Biochemist: A tyrosine, accompanied by a phenylalanine and a pair of lysines, marks this site on a GNAT family acetyltransferase from Bacteroidota.

The target sequence is: MNTREFNVQHTSETEWEEIIGLFDLAMQLDGKNGYKVWNYIDEDGLRNDIRSKKQYKIVQHGDIVCLFSIQYADPHIWKEREQGDALYLHRIVVNPKFKGQKHFEKVLRWAREHAQESGFKFIRMDTWADNDRIINYYKSFGFDFIGNHTTGSEAELPIQNRNLKVALLQLPLTAT

The starting nanobody is: EVQLVESGGGLVQAGGSLRLSCVASGITRPNTERAWYRQPPGNERDWVATIVGKLTQYADSVKGRFTVSRDNAKNTLYLQMNSLEPEDTATYYCWDGARAIWGQGTLVTVSS

A model of the two together, with the target as the first chain:
Amino acid sequence: MNTREFNVQHTSETEWEEIIGLFDLAMQLDGKNGYKVWNYIDEDGLRNDIRSKKQYKIVQHGDIVCLFSIQYADPHIWKEREQGDALYLHRIVVNPKFKGQKHFEKVLRWAREHAQESGFKFIRMDTWADNDRIINYYKSFGFDFIGNHTTGSEAELPIQNRNLKVALLQLPLTAT
Amino acid sequence: EVQLVESGGGLVQAGGSLRLSCVASGITRPNTERAWYRQPPGNERDWVATIVGKLTQYADSVKGRFTVSRDNAKNTLYLQMNSLEPEDTATYYCWDGARAIWGQGTLVTVSS
Repeated sequence: MNTREFNVQHTSETEWEEIIGLFDLAMQLDGKNGYKVWNYIDEDGLRNDIRSKKQYKIVQHGDIVCLFSIQYADPHIWKEREQGDALYLHRIVVNPKFKGQKHFEKVLRWAREHAQESGFKFIRMDTWADNDRIINYYKSFGFDFIGNHTTGSEAELPIQNRNLKVALLQLPLTAT
Repeated sequence: EVQLVESGGGLVQAGGSLRLSCVASGITRPNTERAWYRQPPGNERDWVATIVGKLTQYADSVKGRFTVSRDNAKNTLYLQMNSLEPEDTATYYCWDGARAIWGQGTLVTVSS
């Protein structure tokens, strides 16, 4: 068996229906399991990320197994910590048909390589502050819990991202 | 207060070259995301190129013809545009990702 049987690729606008369908399904399943869910998807933001090569898919044997987005800045959440030295992971969605296969490890391997090629010092993410299971899961990969943050009601934030309590997680990258 | 000012646009014949500049005022950081977008007449603003840290990325339509670079000592972002085509006609905008601010744009017209 090949050790690299998956590929991380940019998404394209021609895949819109499949991508949005996976986001919708992930929201439905999280709601049924009692987790907090988004009220709706920021479609304009997602399209902008696709167009600017910030939306990614992990493909394994021809199937999309995971989706994730990146940003190179997040000043509304990370505020004074924003120093242009971090890669931000957002909207990580596992295809339910392929759950339980630790797809985050694939995301993180790619993110480490991408961040090192870009000269960044950190990988950052945020998640629901009251979801200890997911927080501990990310910490098991070496992420540090930095603290909680409650998003404001700023007009610059999409309405679905206002007044949310999130946990801030940061992975330092080795300088060597 | 950061402002971005683009320059270098103009009229050029197909096959020609231009270099756009975007001077940033205020404090900038060397690794922050900077990008070029363009808005063709009557169309939406389209992504052209990004520079962040050591990474450069390009829209497929410009790859191989355009080069993004920066001079941190001058707080200036550049876009070198070679082998220009009439479809490259647009107002070109620079963008600072860390502050989510735009320049006011510079017009490039490529005649056939």

How do they meet?

Structural biologist: Every structure and binding effect here is predicted, and nothing is measured. That tyrosine is the target's Y72, and the binder's E33, V52 and L55 rest against it. Binder E33, E44 and D60 form salt bridges with target K54, R51 and K53, respectively. The binder has its own K54, whose backbone hydrogen-bonds to that of target S118.

Biochemist: Each step mutates the best design so far, the parent sequence. What do N31→R in CDR1 and V52→I in CDR2 do?

Structural biologist: Predicted affinity decreases sharply. Residue 31 leaves target G84 to touch G119 and hydrogen-bond to the S118 backbone, while I52 keeps valine's partners, Y72 and F120. Binder K54 and Y58 lose their backbone hydrogen bonds. Added bulk may displace CDR2, but neither mutation can be blamed individually.

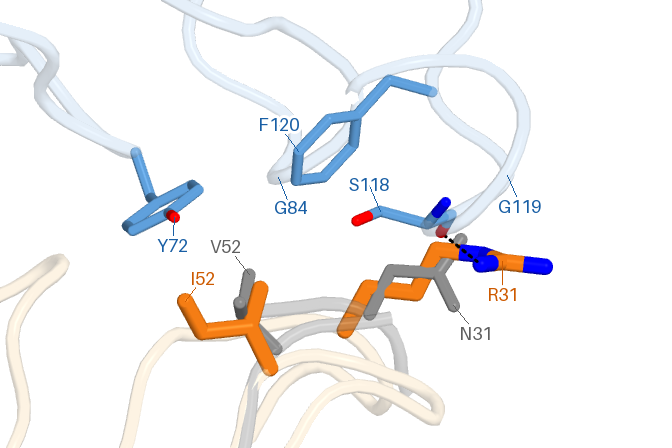
V52→I and N31→R near target Y72, S118 and F120, with old side chains gray, new ones orange and target residues blue. These views use one predicted model apiece and draw its polar contacts as dashes; some don't hold up in repeat predictions, and the text doesn't count them.

Biochemist: And G97→D, in CDR3?

Structural biologist: It is predicted to bind far worse. Glycine grazes target A73, and with aspartate the binder cannot be placed reliably. There may be no room for a charged side chain.

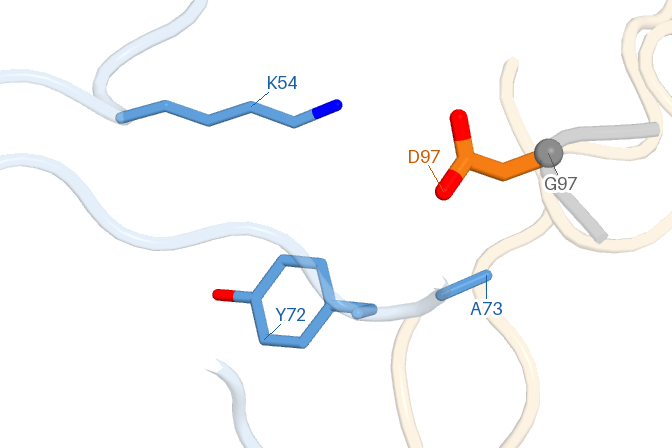
G97→D with target K54, Y72 and A73.

Biochemist: What about L55→D in CDR2?

Structural biologist: Predicted affinity hardly changes, so leucine stays. Leucine lies against target Y72, H114 and S118, whereas aspartate only brushes H114. The binder shifts, losing its E44 salt bridge and K54 backbone bond, but R29 and N31 gain hydrogen bonds to the target backbone at Q83 and S118, perhaps compensating.

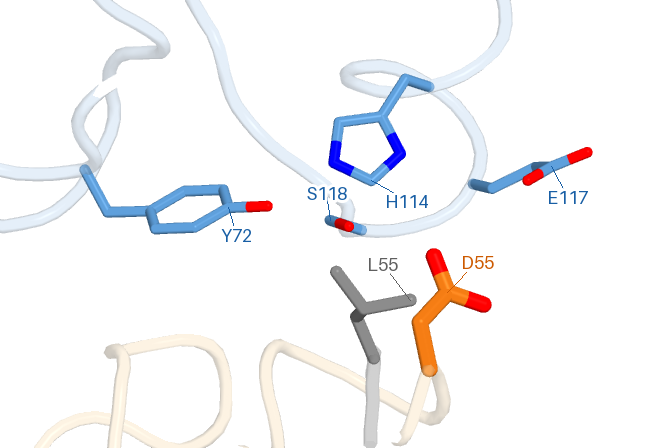
L55→D with target Y72, H114 and S118.

Biochemist: How does E33→D in CDR1 fare?

Structural biologist: It is predicted to diminish binding. Aspartate still pairs with target K54 and touches Y72, but the backbone bond to S118 disappears. The shorter acid may pull the binder out of position to reach its partner.

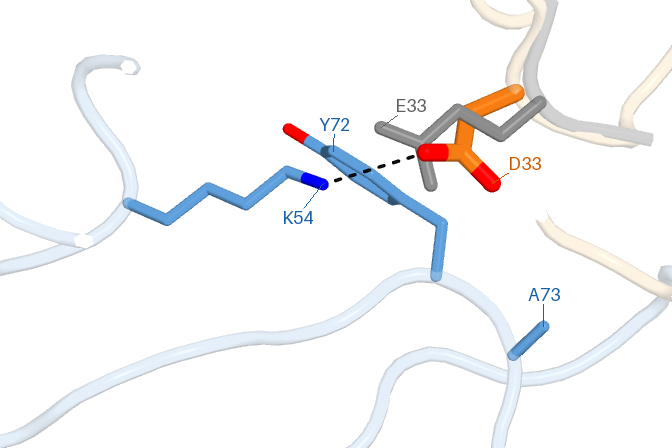
E33→D with target K54, Y72 and A73.

Biochemist: Suppose N31→D comes with L55→H.

Structural biologist: That pair is predicted to bind better and becomes the parent sequence. Residue 31 trades target G84 for light contact with S118 and F120, and H55 keeps only H114 of leucine's partners. Binder R29 gains a hydrogen bond to the Q83 backbone and T32 meets G84, although the backbone bond to S118 goes. This step cannot divide the credit.

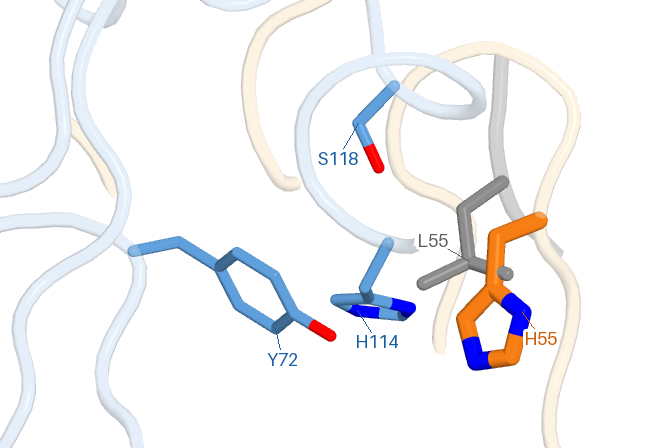
L55→H with target Y72, H114 and S118.

Biochemist: What does A100→L do in CDR3?

Structural biologist: It is level by the score and is not kept. Leucine reaches target P75, where alanine has no lasting contact, but that extra hydrophobic touch apparently adds little.

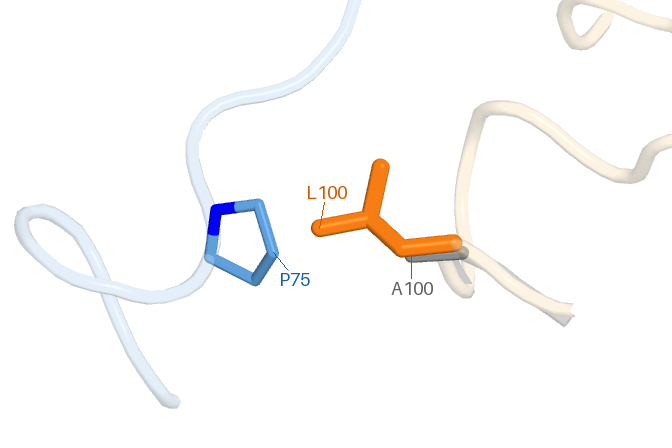
A100→L with target P75.

Biochemist: And R34→M in CDR1 with Q57→I in CDR2?

Structural biologist: The variant is inferior by the score. Neither residue at 34 steadily touches the target. Residue 57 leaves target K53 for Y72, S118 and F120, and the binder docks differently. Isoleucine may favor that aromatic patch at the expense of the earlier arrangement, though an indirect effect of M34 is possible.

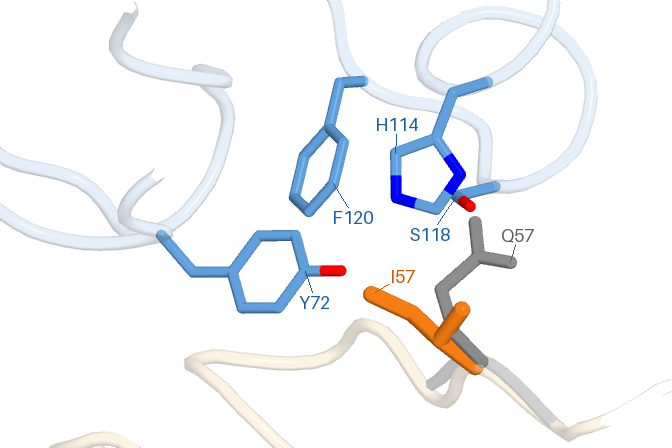
Q57→I with target Y72, S118 and F120, the old binder laid onto the new pose.

Biochemist: What comes of R29→N and D31→Q, both in CDR1?

Structural biologist: Predicted binding is much the same, and the parent sequence stands. N29 keeps the hydrogen bond to the target's Q83 backbone without arginine's packing, and Q31 gives up the faint contacts with S118 and F120. Those lost contacts seem dispensable.

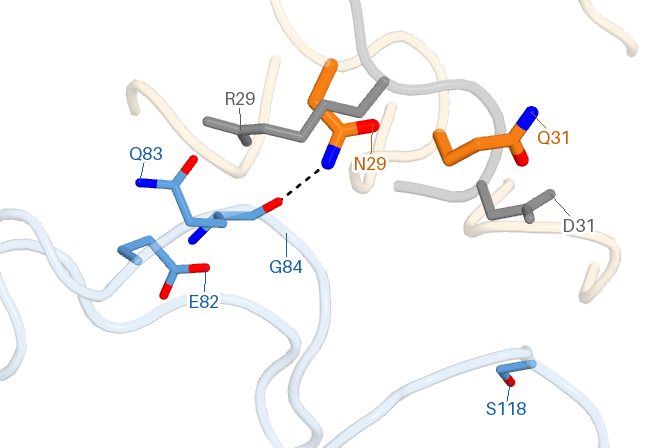
R29→N and D31→Q with target Q83, G84 and S118.

Biochemist: What about E33→P?

Structural biologist: Predicted affinity decreases greatly. Proline touches target Y72, G84 and F120 but cannot form the salt bridge with K54. The binder shifts, its A100 meeting P75 while R29 and T32 lose their packing. Both the missing charge and proline's rigid backbone could contribute.

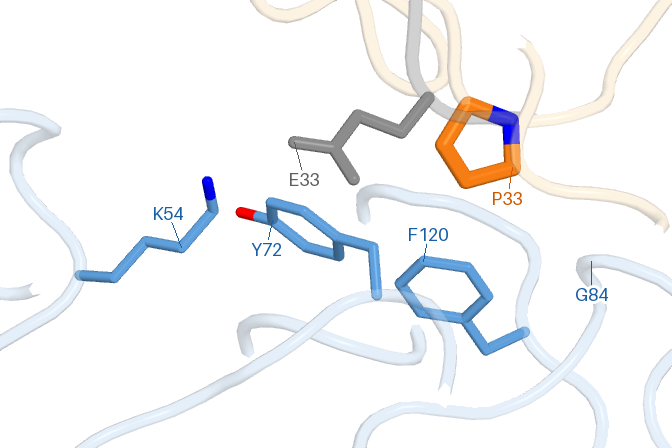
E33→P with target K54, Y72, G84 and F120.

Biochemist: And A98→I in CDR3?

Structural biologist: It is predicted to boost binding and is carried forward. Alanine only skims target A73, P75, E82 and G84, whereas isoleucine settles against G84. The larger, branched side chain plausibly fills spare space beside this loop.

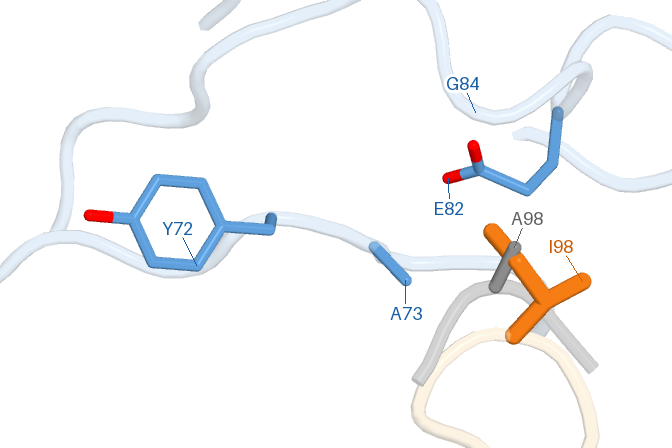
A98→I with target A73, E82 and G84.

Biochemist: How about E33→R together with Y58→F in CDR2?

Structural biologist: This variant is predicted to bind much worse. In the parent sequence, E33 pairs with target K54 and the Y58 backbone bonds to K53; now no dependable binding arrangement emerges. Arginine facing lysine suggests repulsion, although this step alone cannot separate the mutations.

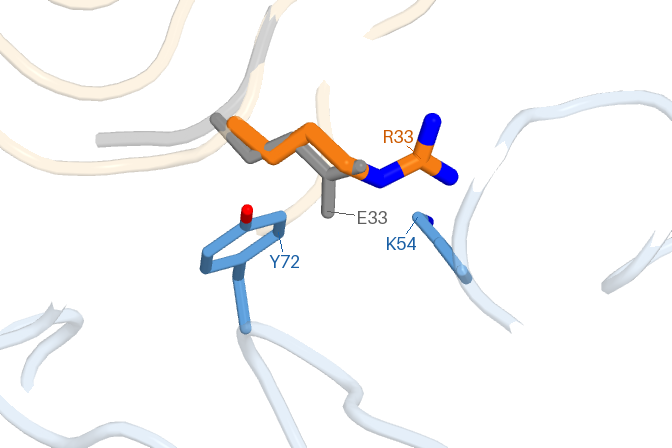
E33→R with target K54 and Y72, the variant laid onto the earlier design's pose.

Biochemist: What does the binder's K54→R do in CDR2?

Structural biologist: Predicted affinity holds steady, and lysine stays. Either side chain merely grazes target E117, so the exchange seems to matter little. The binder's E44 salt bridge disappears without evident cost.

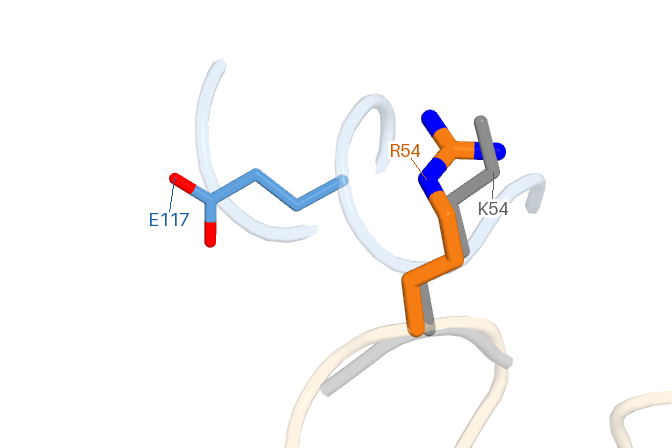
Binder K54→R with target E117.

Biochemist: And Y58→F alone?

Structural biologist: It is predicted to bind about equally well and is not adopted. The hydrogen bond to target K53 uses the binder's backbone, so it survives removal of the hydroxyl. That points to E33→R as the damaging mutation in the earlier pair.

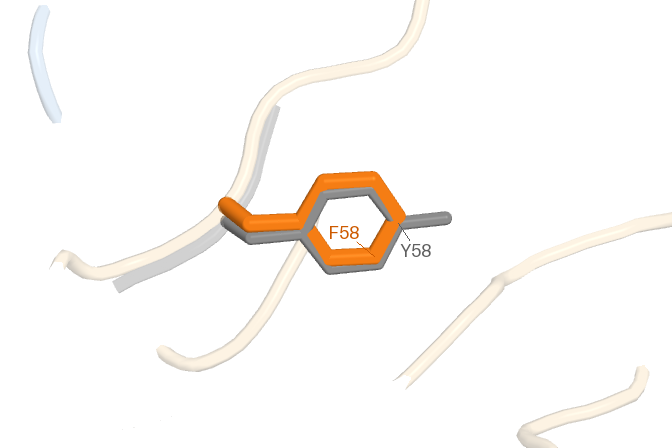
Y58→F, with no target residue close enough to be drawn.

Biochemist: What happens with V52→A?

Structural biologist: Predicted affinity increases, and A52 enters the parent sequence. Alanine keeps target Y72 but lets go of F120. Binder K54 regains its backbone bond and packing with S118, and I98 meets E82, while the E44 salt bridge is lost. A smaller side chain may let the CDR2 backbone sit closer to the target.

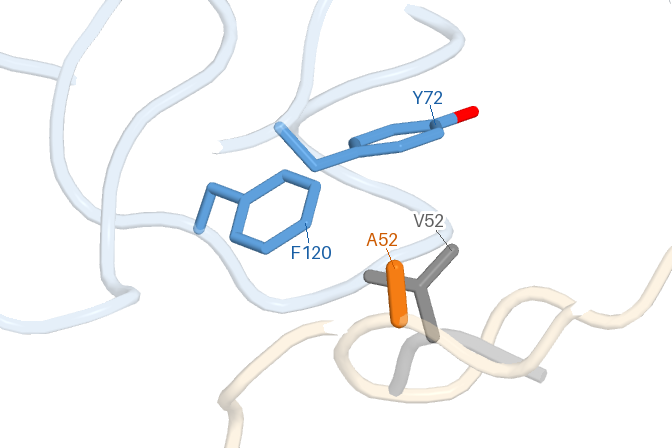
V52→A with target Y72 and F120.

Biochemist: What about H55→L, restoring the starting residue?

Structural biologist: It is predicted to bind worse, so histidine stays. Leucine adds target Y72 and S118 to the H114 contact, binder E44 recovers its salt bridge, and Q57 trades packing against K53 for a hydrogen bond to Y72. These contacts do not explain the decline, but the reversal does isolate a preference for histidine in this background.

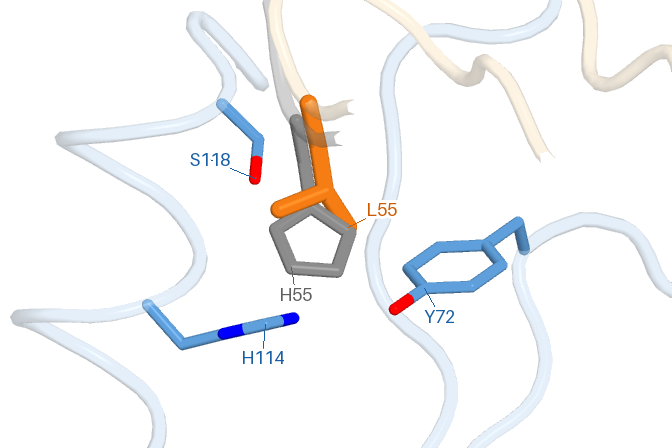
H55→L with target Y72, H114 and S118.

Biochemist: And Q57→D?

Structural biologist: The two are comparable by the score, and glutamine remains. It leans on target K53, whereas aspartate only brushes K53 and H10. A nearby opposite charge does not guarantee a salt bridge, and none appears here.

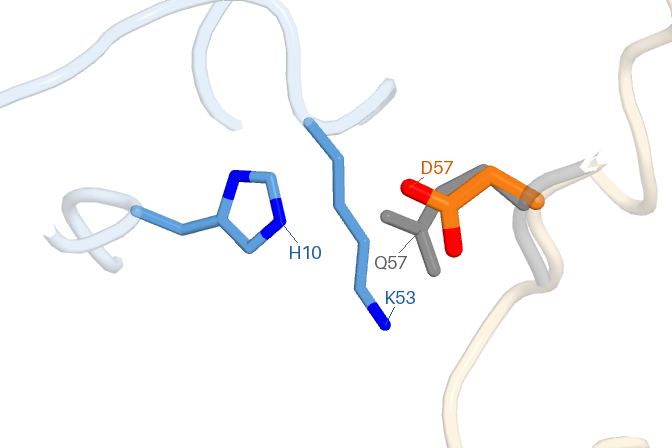
Q57→D with target H10 and K53.

Biochemist: How does I98→V compare?

Structural biologist: Predicted binding is essentially unchanged, so isoleucine is retained. Both rest against target E82, suggesting that the shorter branched side chain reaches far enough.

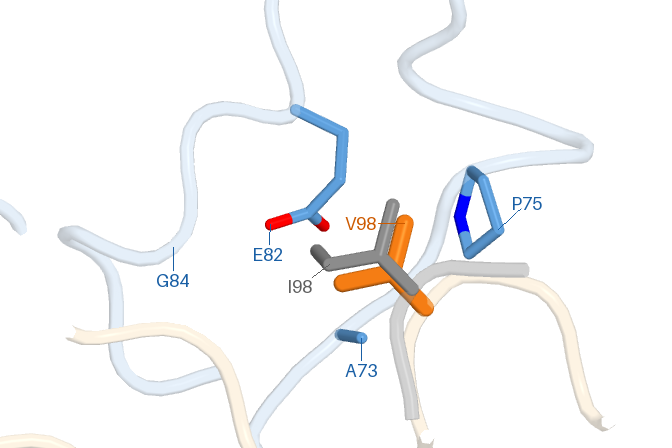
I98→V with target A73, P75, E82 and G84.

Biochemist: What do A52→Q and K54→Q do to the binder?

Structural biologist: Together they are predicted to diminish binding severely. Q52 touches target F120 as well as Y72, while Q54 loses both the backbone bond and the packing with S118. Renewed bulk at 52 may push the loop away, though K54→Q could share the blame.

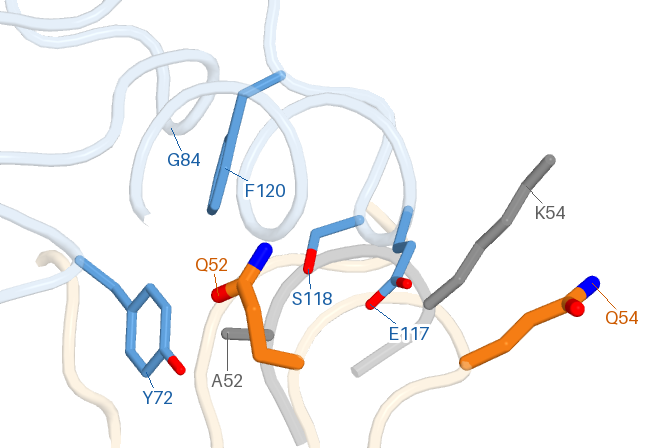
A52→Q and K54→Q with target Y72, S118 and F120.

Biochemist: Which design is best overall?

Structural biologist: The one carrying N31→D, V52→A, L55→H and A98→I. It is predicted to bind far better than the start, and its interface is modelled with confidence.

Its sequence is: EVQLVESGGGLVQAGGSLRLSCVASGITRPDTERAWYRQPPGNERDWVATIAGKHTQYADSVKGRFTVSRDNAKNTLYLQMNSLEPEDTATYYCWDGIRAIWGQGTLVTVSS

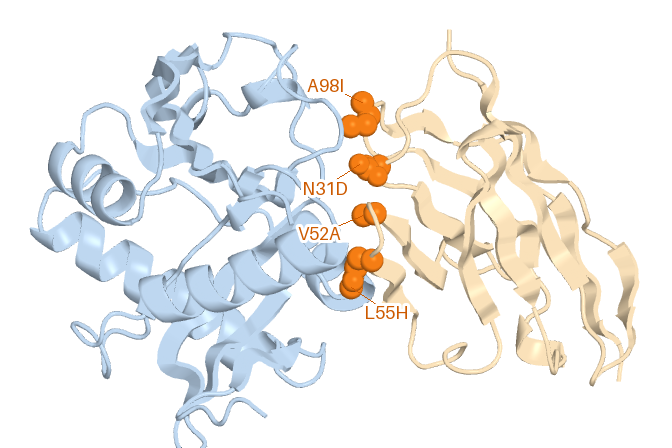
The whole final complex, with the target pale blue, the binder pale orange and side chains that differ from the start as orange spheres.

Biochemist: So what does this target want from a binder?

Structural biologist: The predictions favor glutamate at 33, pairing with target K54 beside Y72; a small alanine at 52 against Y72; histidine at 55 against H114; and isoleucine or valine at 98 against E82. Around these, binder R29 holds target Q83, while W47, Q57 and the acidic D60 gather at target K53. Binder positions 54 and 58 hydrogen-bond through their backbones to S118 and K53, and each tolerates a conservative replacement in the parent sequence where it is tried.

The predictions disfavor shortening, removing or reversing the acid at 33, aspartate in place of G97, and probably bulk at 52, although the residues larger than valine appear only in paired mutations. The binder's E44 salt bridge seems optional, and extra contacts alone are a poor guide to predicted affinity.